# Nanobody replacements at the surface of a phage late-transcription coactivator

The nanobody (VHH) covers a mostly helical surface of its target, a phage late-transcription coactivator. Aliphatic side chains lie among charged and polar ones on this surface, which extends into a loop at the end of the target chain. All structures and binding outcomes described here come from a computational model, and none is measured in the laboratory.

Target sequence: MNSKEFSLIIEDIVKRHKDMSYVDAIVKYCEENTIEVETTARLITKQLKEKIQHQSAQLNLLKGGKPGVLP

Starting nanobody: QVQLQESGGGLVQAGGSLRLSCAGSGRTSSLSAMAWFRQAPGKEREFVSSIILFLGITVYRDSVKGRFTIARDNAANAVYLQMNSLKPEDTAVYYCAAKSQYGYFDYWGQGTQVTVSS

Here is the predicted structure of the unmutated complex.
């Protein structure tokens, strides 16, 4: 499986599961296919990496991705 | 289940550098990401940087890009934050945080003070 095929799979998962982040989709895919998540690092395209970075930044700005409860 | 301990804070002059470290202990194998947040007096806590542990993908707030670097420590589920070209506005308590898979940042350290004098 090449990185373009992997990106299409992850995009499809995120499209079908509106509340799932790209990172969550990668983890879900690996669990369902008995793949070690660290091996997917080689499959991340530049475009997917940028989407992950953007989405993670947005989620992190929401006070750690959890409403209102911080120490 | 996870304990986080920050270290490396202190007083530094503007333009200087400082390295913060965060060591995780307990059930660290389930963590998907580690991050640094900061809070200055009278301000809301803000995101600084994070790393997605299994991908090595780093994320930075815009104001620290090019000056700060987050990285994993080779030895453990630990991270450090290399802070270069420090400015007085970087003065804050810096918190290490971690999240499990599918989760929020649920694990937090007690914080370490960074003070940048002009």
């Amino acid at each position: 499986m090449n990185s373009k095929e992997f990106s299409l799979i992850i995009e499809d998962i995120v499209k079908r599961h509106k509340d799932m982040s790209y990172v969550d989709a990668i983890v879900k895919y690996c669990e369902e296919n008995t793949i070690e998540v660290e091996t997917t690092a080689r499959l991340i395209t530049k475009q997917l990496k940028e989407k992950i970075q953007h989405q993670s930044a947005q989620l992190n700005l929401l006070k750690g991705g959890k409403p209102g409860v911080l120490p | 289940q996870v304990q986080l301990q920050e270290s490396g804070g202190g007083l530094v002059q503007a333009g200087g550098s400082l390295r913060l470290s965060c060591a995780g202990s307990g059930r660290t194998s389930s963590l998907s990401a580690m991050a640094w947040f900061r809070q200055a007096p009278g301000k809301e806590r803000e995101f600084v940087s994070s790393i997605i542990l299994f991908l090595g993908i780093t994320v930075y707030r815009d104001s620290v890009k090019g000056r700060f670097t987050i990285a994993r420590d080779n030895a453990a589920n630990a991270v450090y934050l290399q802070m270069n070209s420090l400015k007085p506005e970087d003065t804050a308590v810096y918190y290490c945080a971690a999240k499990s898979q599918y989760g929020y940042f649920d694990y937090w350290g007690q914080g370490t003070q960074v003070t940048v004098s002009s």

Residues are numbered sequentially along each chain, not by an antibody scheme. In the starting design, binder CDR2 covers a hydrophobic patch that includes target Val23, Ile26, Val37 and Ile44, and follows the helix from Lys49 to Asn60. CDR3 meets target Asp24, Glu31, Gly64 and Lys66, while the framework touches target Asn60, Gly64 and Pro71. Each round modifies the best design so far and is compared with it.

Round 1. S50Y and T58P replace two CDR2 residues: Ser50 hydrogen-bonds to target Asn60, and Thr58 makes a backbone hydrogen bond to target Gln53. Computed binding goes down, and the starting design stays. The variant cannot be placed reliably on the target. Tyrosine may be too large for the serine's space, and proline may disturb the backbone bond, but the two effects cannot be separated.

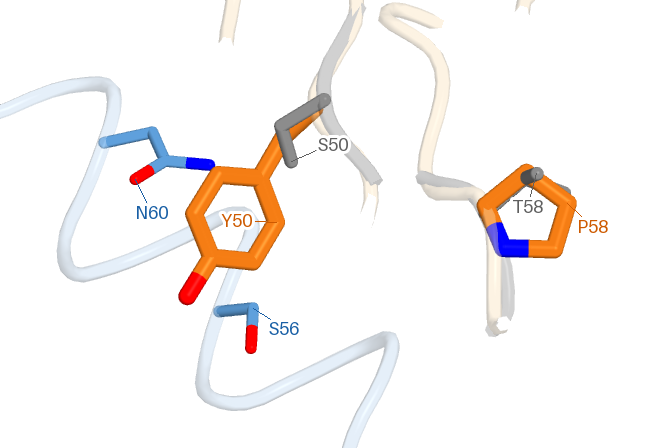
S50Y and T58P laid onto the earlier design's pose, with old side chains in gray, new ones in orange, and target Ser56 and Asn60 in blue. These views use one predicted model apiece and draw its polar contacts as dashes; the text goes by what most predictions agree on, which may be fewer bonds.

Round 2. V59S changes a CDR2 valine resting on target Gln53, Ser56 and Ala57, and Q101R changes a CDR3 glutamine that grazes target Val27 and Glu31. Predicted binding is essentially unchanged, so neither is kept. Ser59 hydrogen-bonds to the Gln53 backbone and still touches Ala57, while Arg101 lies against Val27 and forms a salt bridge with Glu31. The new polar contacts may only offset the packing lost with the valine.

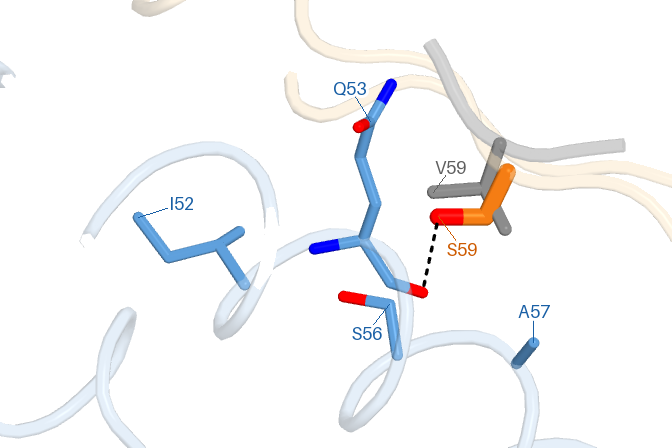
V59S beside target Ile52, Gln53, Ser56 and Ala57.

Round 3. Y104D replaces the CDR3 tyrosine that lies against target Lys66. The variant scores above the starting design and becomes the best design so far. Asp104 forms a salt bridge with a different lysine, target Lys63, and binder Phe47 and Arg61 gain contact with target Leu61. The charge pair and added packing plausibly outweigh two costs: binder Phe105 stops packing against target Gly64, and binder Lys99 comes near the like charge of Lys63.

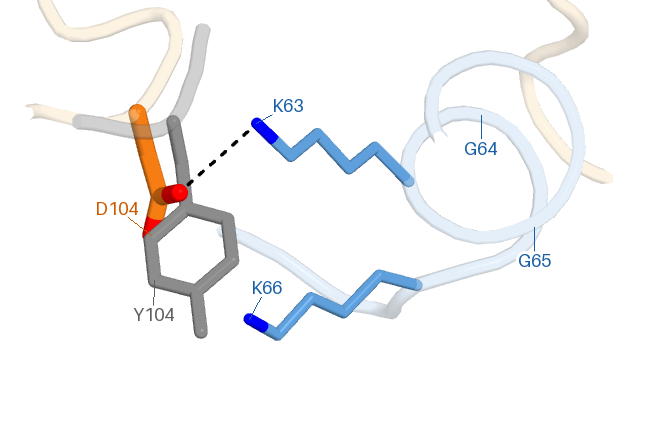
Y104D with target Lys63, Gly64, Gly65 and Lys66.

Round 4. F54Q replaces a CDR2 ring that covers target Val23, Ile26, Val27, Val37 and Glu38, and D106G removes a CDR3 aspartate that by now has no stable partner. Predicted binding is improved, and both replacements are carried forward. Gln54 touches only Val37 and Glu38, but binder Leu55 now reaches Val37 and binder Gln101 hydrogen-bonds to target Asp24. Binder Lys99 no longer sits close to target Lys63, and binder Tyr102 loses contact with target Val27 and Lys28. The loops may settle more favorably overall, although neither replacement can be credited alone.

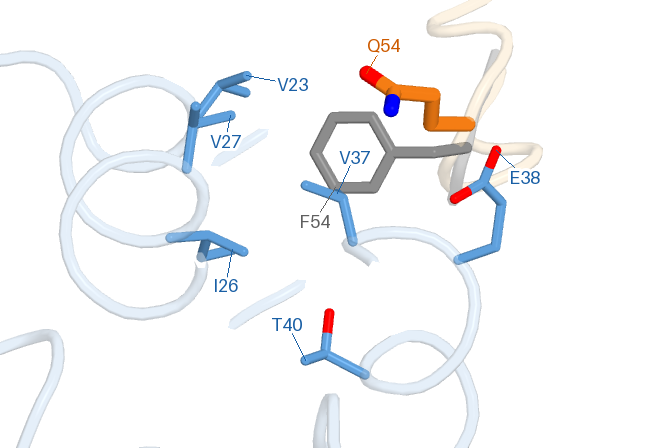
F54Q among target Val23, Ile26, Val27, Val37 and Glu38.

Round 5. I57Q puts an amide in place of the CDR2 isoleucine that sits against target Lys49, Ile52 and Gln53. Computed binding goes down sharply, and the isoleucine stays. No dependable arrangement of the complex emerges. The likely reason is that target Ile52 and the aliphatic parts of its neighbors need a nonpolar partner, whereas glutamine is costly to bury without hydrogen bonds.

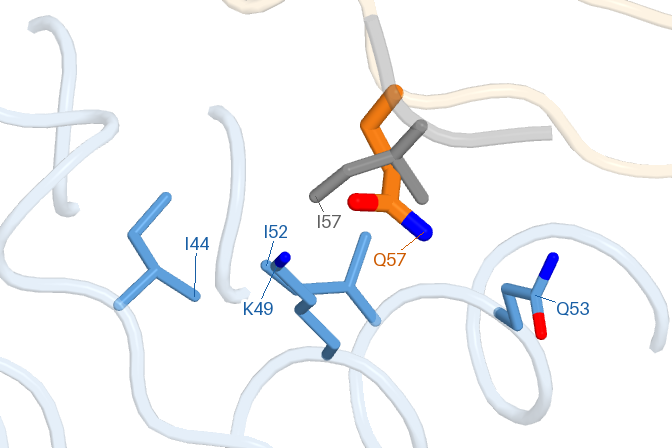
I57Q near target Ile44, Lys49, Ile52 and Gln53.

Round 6. I57G removes that same side chain from target Lys49, Ile52 and Gln53, while Y102T replaces a CDR3 ring touching target Asp24. The pair scores far below the best design so far and is dropped. The binder's position is again too uncertain to assign contacts. Thr102 may contribute, but the result agrees with round 5 in suggesting that binder position 57 needs hydrophobic bulk.

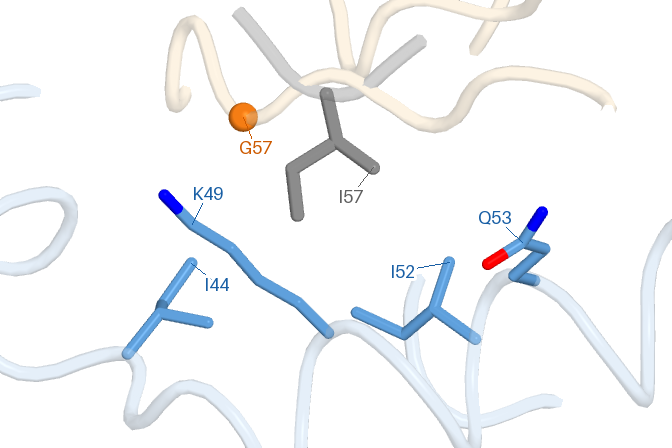
I57G near target Ile44, Lys49, Ile52 and Gln53.

Round 7. L55V shortens a CDR2 leucine in contact with target Val37 and Ile44, and G103W enlarges a CDR3 glycine with no lasting contact. Predicted binding is greatly reduced, and neither is retained. Val55 touches target Ala41 and Ile44 but not Val37, and Trp103 finds no partner. Binder Gln101 and Tyr102 both lose target Asp24, and binder Trp108 loses target Pro71. Shorter reach at 55, a CDR3 distorted by tryptophan, or both could be responsible.

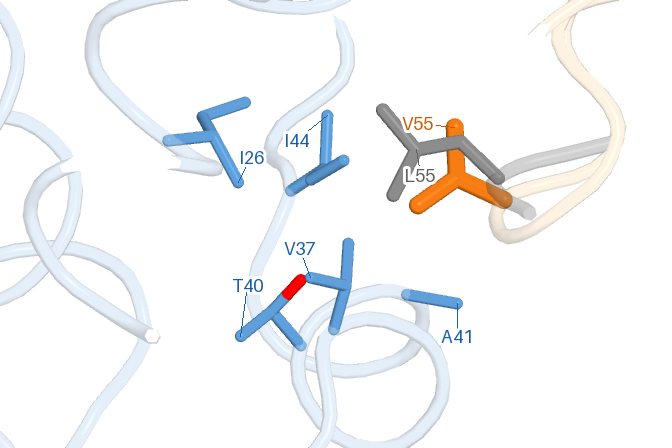
L55V with target Ile26, Val37, Thr40, Ala41 and Ile44.

Round 8. Q54R changes the glutamine lying on target Val37 and Glu38, and S100R changes a CDR3 serine without a steady contact. Computed binding goes up, making this the best design so far. Arg54 keeps both contacts and adds a salt bridge with Glu38, and binder Trp108 gains target Leu70. Arginine seems suited to this site, offering an aliphatic stem to the valine and a positive tip to the glutamate. Arg100 does not engage the target, but an indirect contribution cannot be excluded.

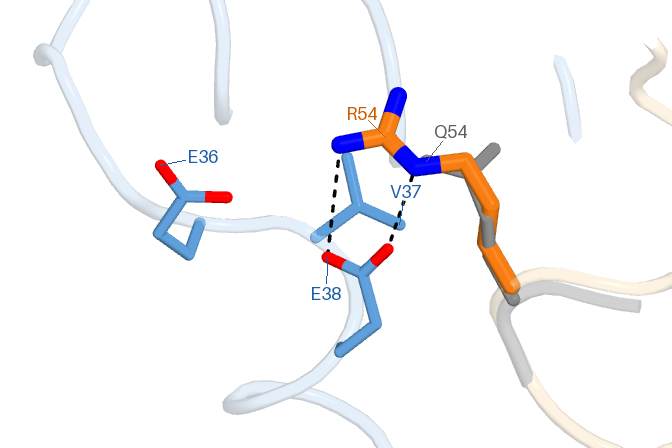
Q54R beside target Glu36, Val37 and Glu38.

Round 9. T58G replaces the threonine whose backbone bonds to target Gln53, and Q101R replaces the glutamine that now hydrogen-bonds to target Asp24 and touches Val27. The variant scores below the best design so far and is set aside. Gly58 preserves the backbone bond. Arg101 stays on Val27 but trades Asp24 for a salt bridge with target Glu31, while binder Tyr102 loses its packing against Asp24 and its hydrogen bond to Glu31. The bridge may not repay the contacts lost around it.

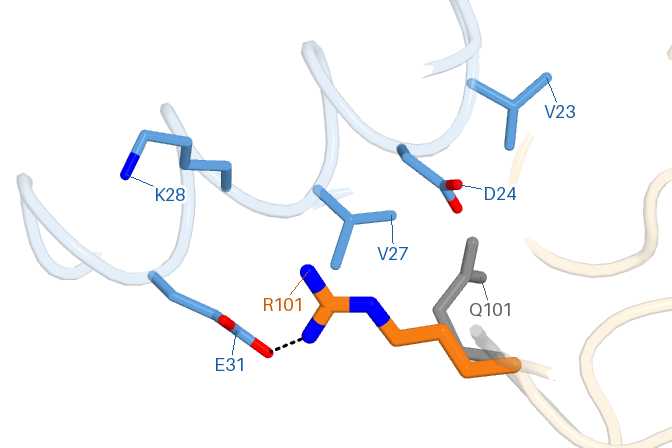
Q101R with target Val23, Asp24, Val27, Lys28 and Glu31.

Round 10. Q101K again changes the glutamine on target Asp24 and Val27, and G103D adds an acid at a position with no regular contact. Predicted binding stays about level, and the pair is not adopted. Lys101 lies against Val27 and forms a salt bridge with target Glu31. Binder Tyr102 gains Val27 and binder Leu55 gains target Ala41, so the additions may together balance the missing hydrogen bond to Asp24.

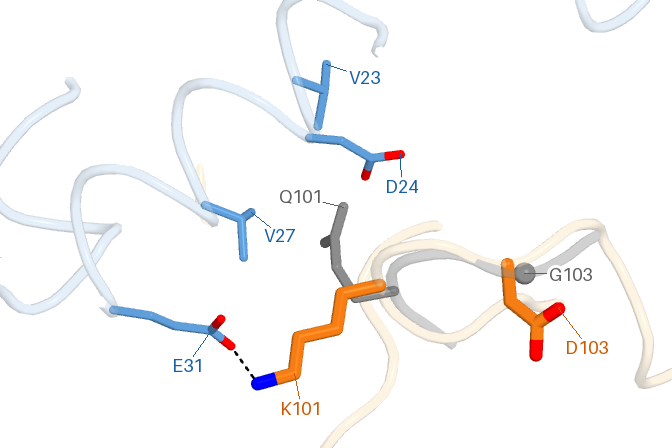
Q101K and G103D with target Val23, Asp24, Val27 and Glu31.

Round 11. R54F and G106D restore two starting residues, replacing the arginine on target Val37 and Glu38 and a glycine that just brushes target Pro71. Computed binding goes down steeply, so Arg54 and Gly106 remain. Phe54 spreads over target Val23, Ile26 and Val27 again but cannot form the salt bridge, and Asp106 has no stable partner. Binder Leu55 loses Val37, and framework contacts with target Ala57 and Gly65 disappear. As in round 4, the ring's wider coverage may come at the expense of fit elsewhere, though the aspartate could also be the cause.

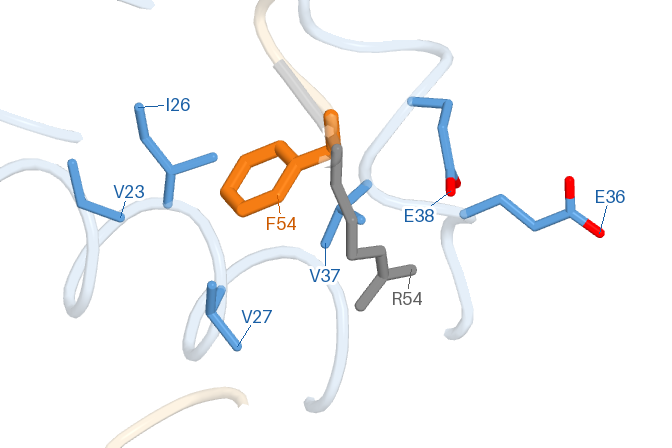
R54F among target Val23, Ile26, Val27, Val37 and Glu38.

Round 12. T58G is now made alone, at the residue with the backbone bond to target Gln53. It scores about the same as the best design so far, and threonine stays. The bond survives, as expected for one that needs no side chain. A few contacts elsewhere lapse at little apparent cost, including the hydrogen bond from binder Tyr102 to target Glu31.

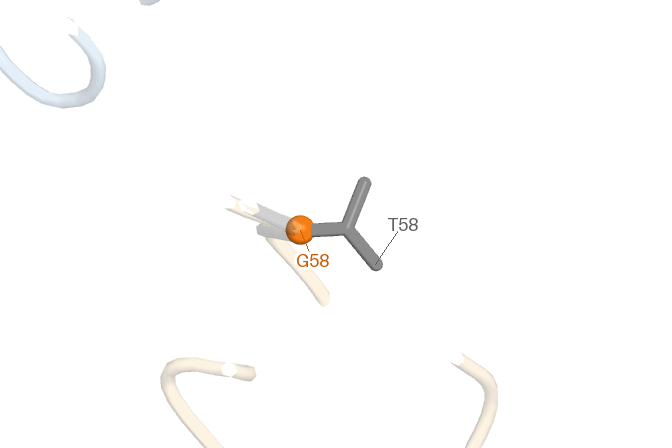
T58G, with no target residue near enough to be drawn.

Round 13. Q101R is also made alone, replacing the glutamine that bonds to target Asp24 and touches Val27. Predicted binding is reduced, and glutamine is retained. Arg101 keeps only the Val27 contact and forms no salt bridge. Together with round 12, this points to Q101R as the liability in round 9. Giving up the Asp24 bond probably costs something unless enough other contacts compensate, as they may in round 10; in round 2 there is no such bond to lose.

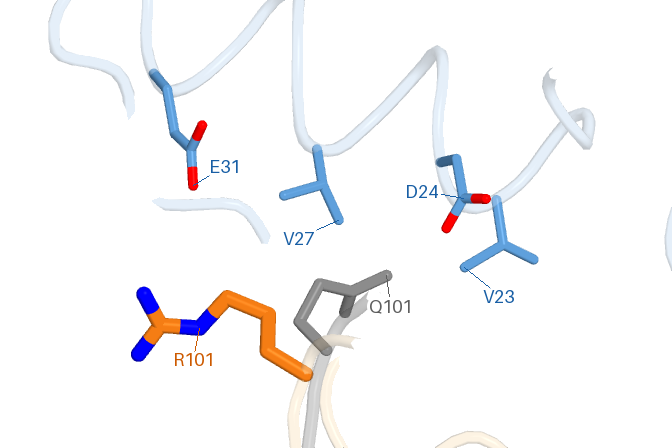
Q101R with target Val23, Asp24, Val27 and Glu31.

Round 14. R54L and L55V alter adjacent CDR2 residues, the arginine on target Val37 and Glu38 and the leucine on target Val37 and Ile44. This variant scores far below the best design so far and is discarded. Leu54 touches only Val37, Val55 touches only Ile44, and binder Phe47 loses target Ala57. Loss of both the salt bridge and packing is a likely explanation. Valine at 55 has now accompanied two large drops, though never as the sole replacement.

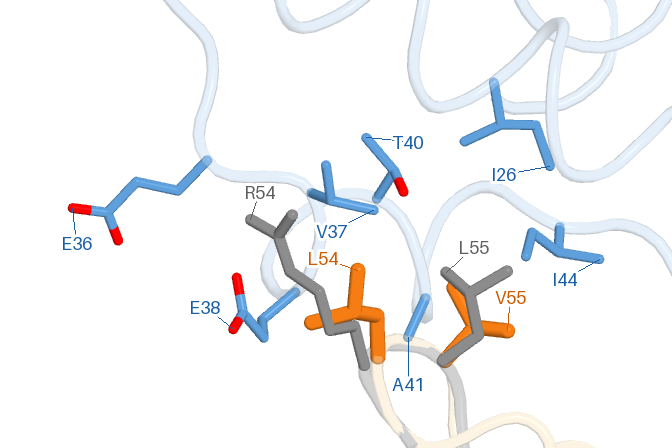
R54L and L55V near target Val37, Glu38, Ala41 and Ile44.

Round 15. S30G replaces a CDR1 serine that has no persistent contact with the target. Computed binding holds about steady, and the replacement is not kept. Gly30 makes no contact either, which suggests that this position lies outside the working interface.

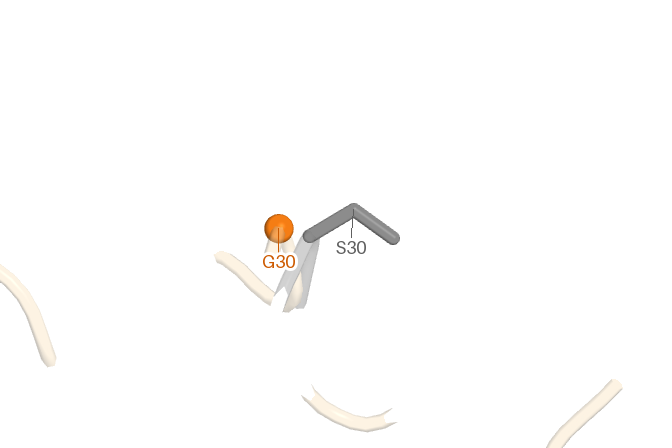
S30G, with no target residue close enough to show.

Round 16. L55W puts a large aromatic side chain in place of the leucine on target Val37 and Ile44. Predicted binding is about unchanged, so leucine stays. Trp55 keeps both contacts, adds target Val23, Ile26 and Ala41, and hydrogen-bonds to target Thr40 and the Val37 backbone. However, binder Arg54 loses its salt bridge with target Glu38, which may cancel the benefit of filling the patch.

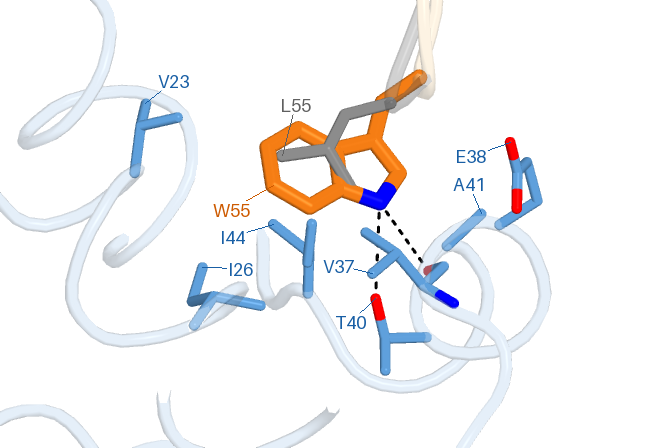
L55W among target Val23, Ile26, Val37, Thr40, Ala41 and Ile44.

Round 17. I52V trims one carbon from the binder's CDR2 isoleucine that rests on target Val23. Computed binding goes down, and isoleucine is kept. Val52 still touches Val23 and binder Leu55 gains target Ala41, but binder Phe47 loses target Ala57 and binder Arg61 loses target Leu61. The smaller side chain may let the nanobody shift, loosening its framework contacts.

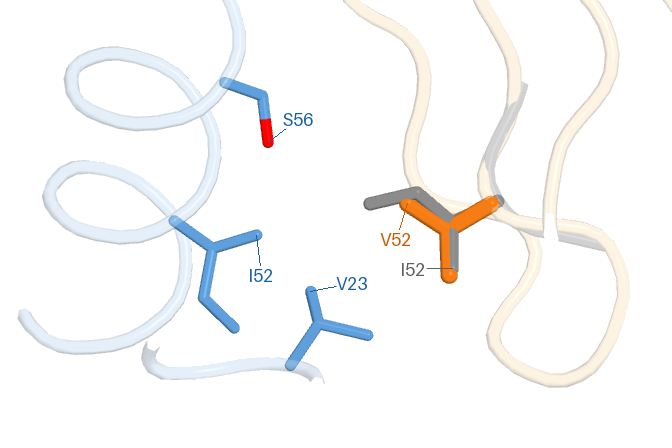
Binder replacement I52V with target Val23, Ile52 and Ser56.

Round 18. G106A adds a methyl group to the CDR3 glycine in marginal contact with target Pro71. The variant scores level with the best design so far and is not carried forward. Ala106 has no regular partner, while binder Glu44 loses target Gly65 and binder Trp108 loses target Leu70. The same two contacts lapse in round 12, so they probably contribute little.

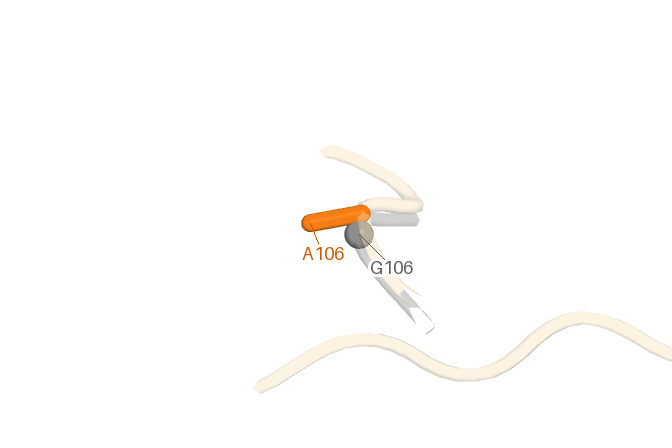
G106A, with no target residue within drawing range.

Round 19. Y102P replaces the tyrosine that lies on target Asp24 and hydrogen-bonds to Glu31, and D104K reverses the charge paired with target Lys63. Predicted binding is reduced, and both are rejected. Pro102 only skims Asp24, Lys104 scarcely reaches Lys63, and binder Gln101 loses its bond to Asp24. Charge repulsion would agree with round 3, but losing the ring and constraining the loop with proline may matter as well.

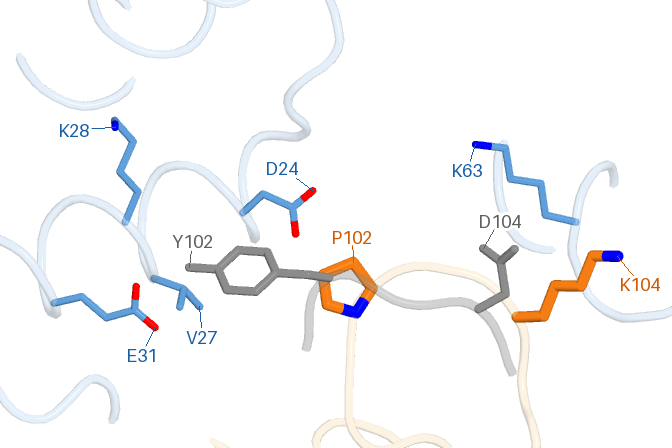
Y102P and D104K with target Asp24, Val27, Lys28, Glu31 and Lys63.

The best design overall comes from round 8 and carries F54R, S100R, Y104D and D106G relative to the start. It scores far above the starting nanobody, and its interface is predicted with confidence.

Final nanobody: QVQLQESGGGLVQAGGSLRLSCAGSGRTSSLSAMAWFRQAPGKEREFVSSIILRLGITVYRDSVKGRFTIARDNAANAVYLQMNSLKPEDTAVYYCAAKRQYGDFGYWGQGTQVTVSS

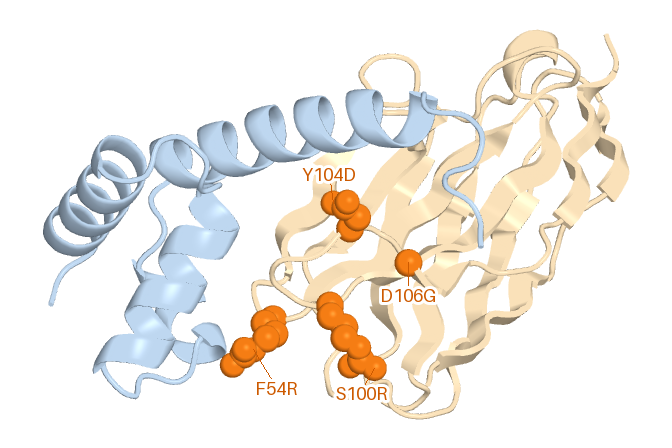
The whole final complex, with the target in pale blue, the binder in pale orange, and side chains that differ from the start as orange spheres.

Against this target, the predictions favor a hydrophobic CDR2 core. Single replacements support isoleucine at binder position 57, against target Ile52 and Gln53, and at binder position 52, against target Val23. Binder position 55 accepts leucine or tryptophan over target Val37 and Ile44. Around this core, binder Phe47, Ser50, Val59, Arg61 and the backbone of residue 58 hold the target helix from Gln53 to Leu61.

Beside the core, the predictions favor complementary charges and hydrogen bonds. The clearest case is aspartate at binder position 104, facing target Lys63. Arginine at 54 suits target Glu38 and a small neutral residue suits 106, although both gains come from paired replacements. Binder Gln101 and Tyr102 supply hydrogen bonds to target Asp24 and Glu31, respectively.

The predictions disfavor glutamine at binder position 57, valine at 52, and arginine at 101 once the bond to target Asp24 is present. Less certainly, because each occurs only alongside another replacement, they disfavor glycine at 57, valine at 55, phenylalanine or leucine at 54, lysine at 104, bulky rings at 50 or 103, and proline at 58 or 102. An added salt bridge or a larger contact patch is not expected to help when it displaces useful contacts made by neighboring residues.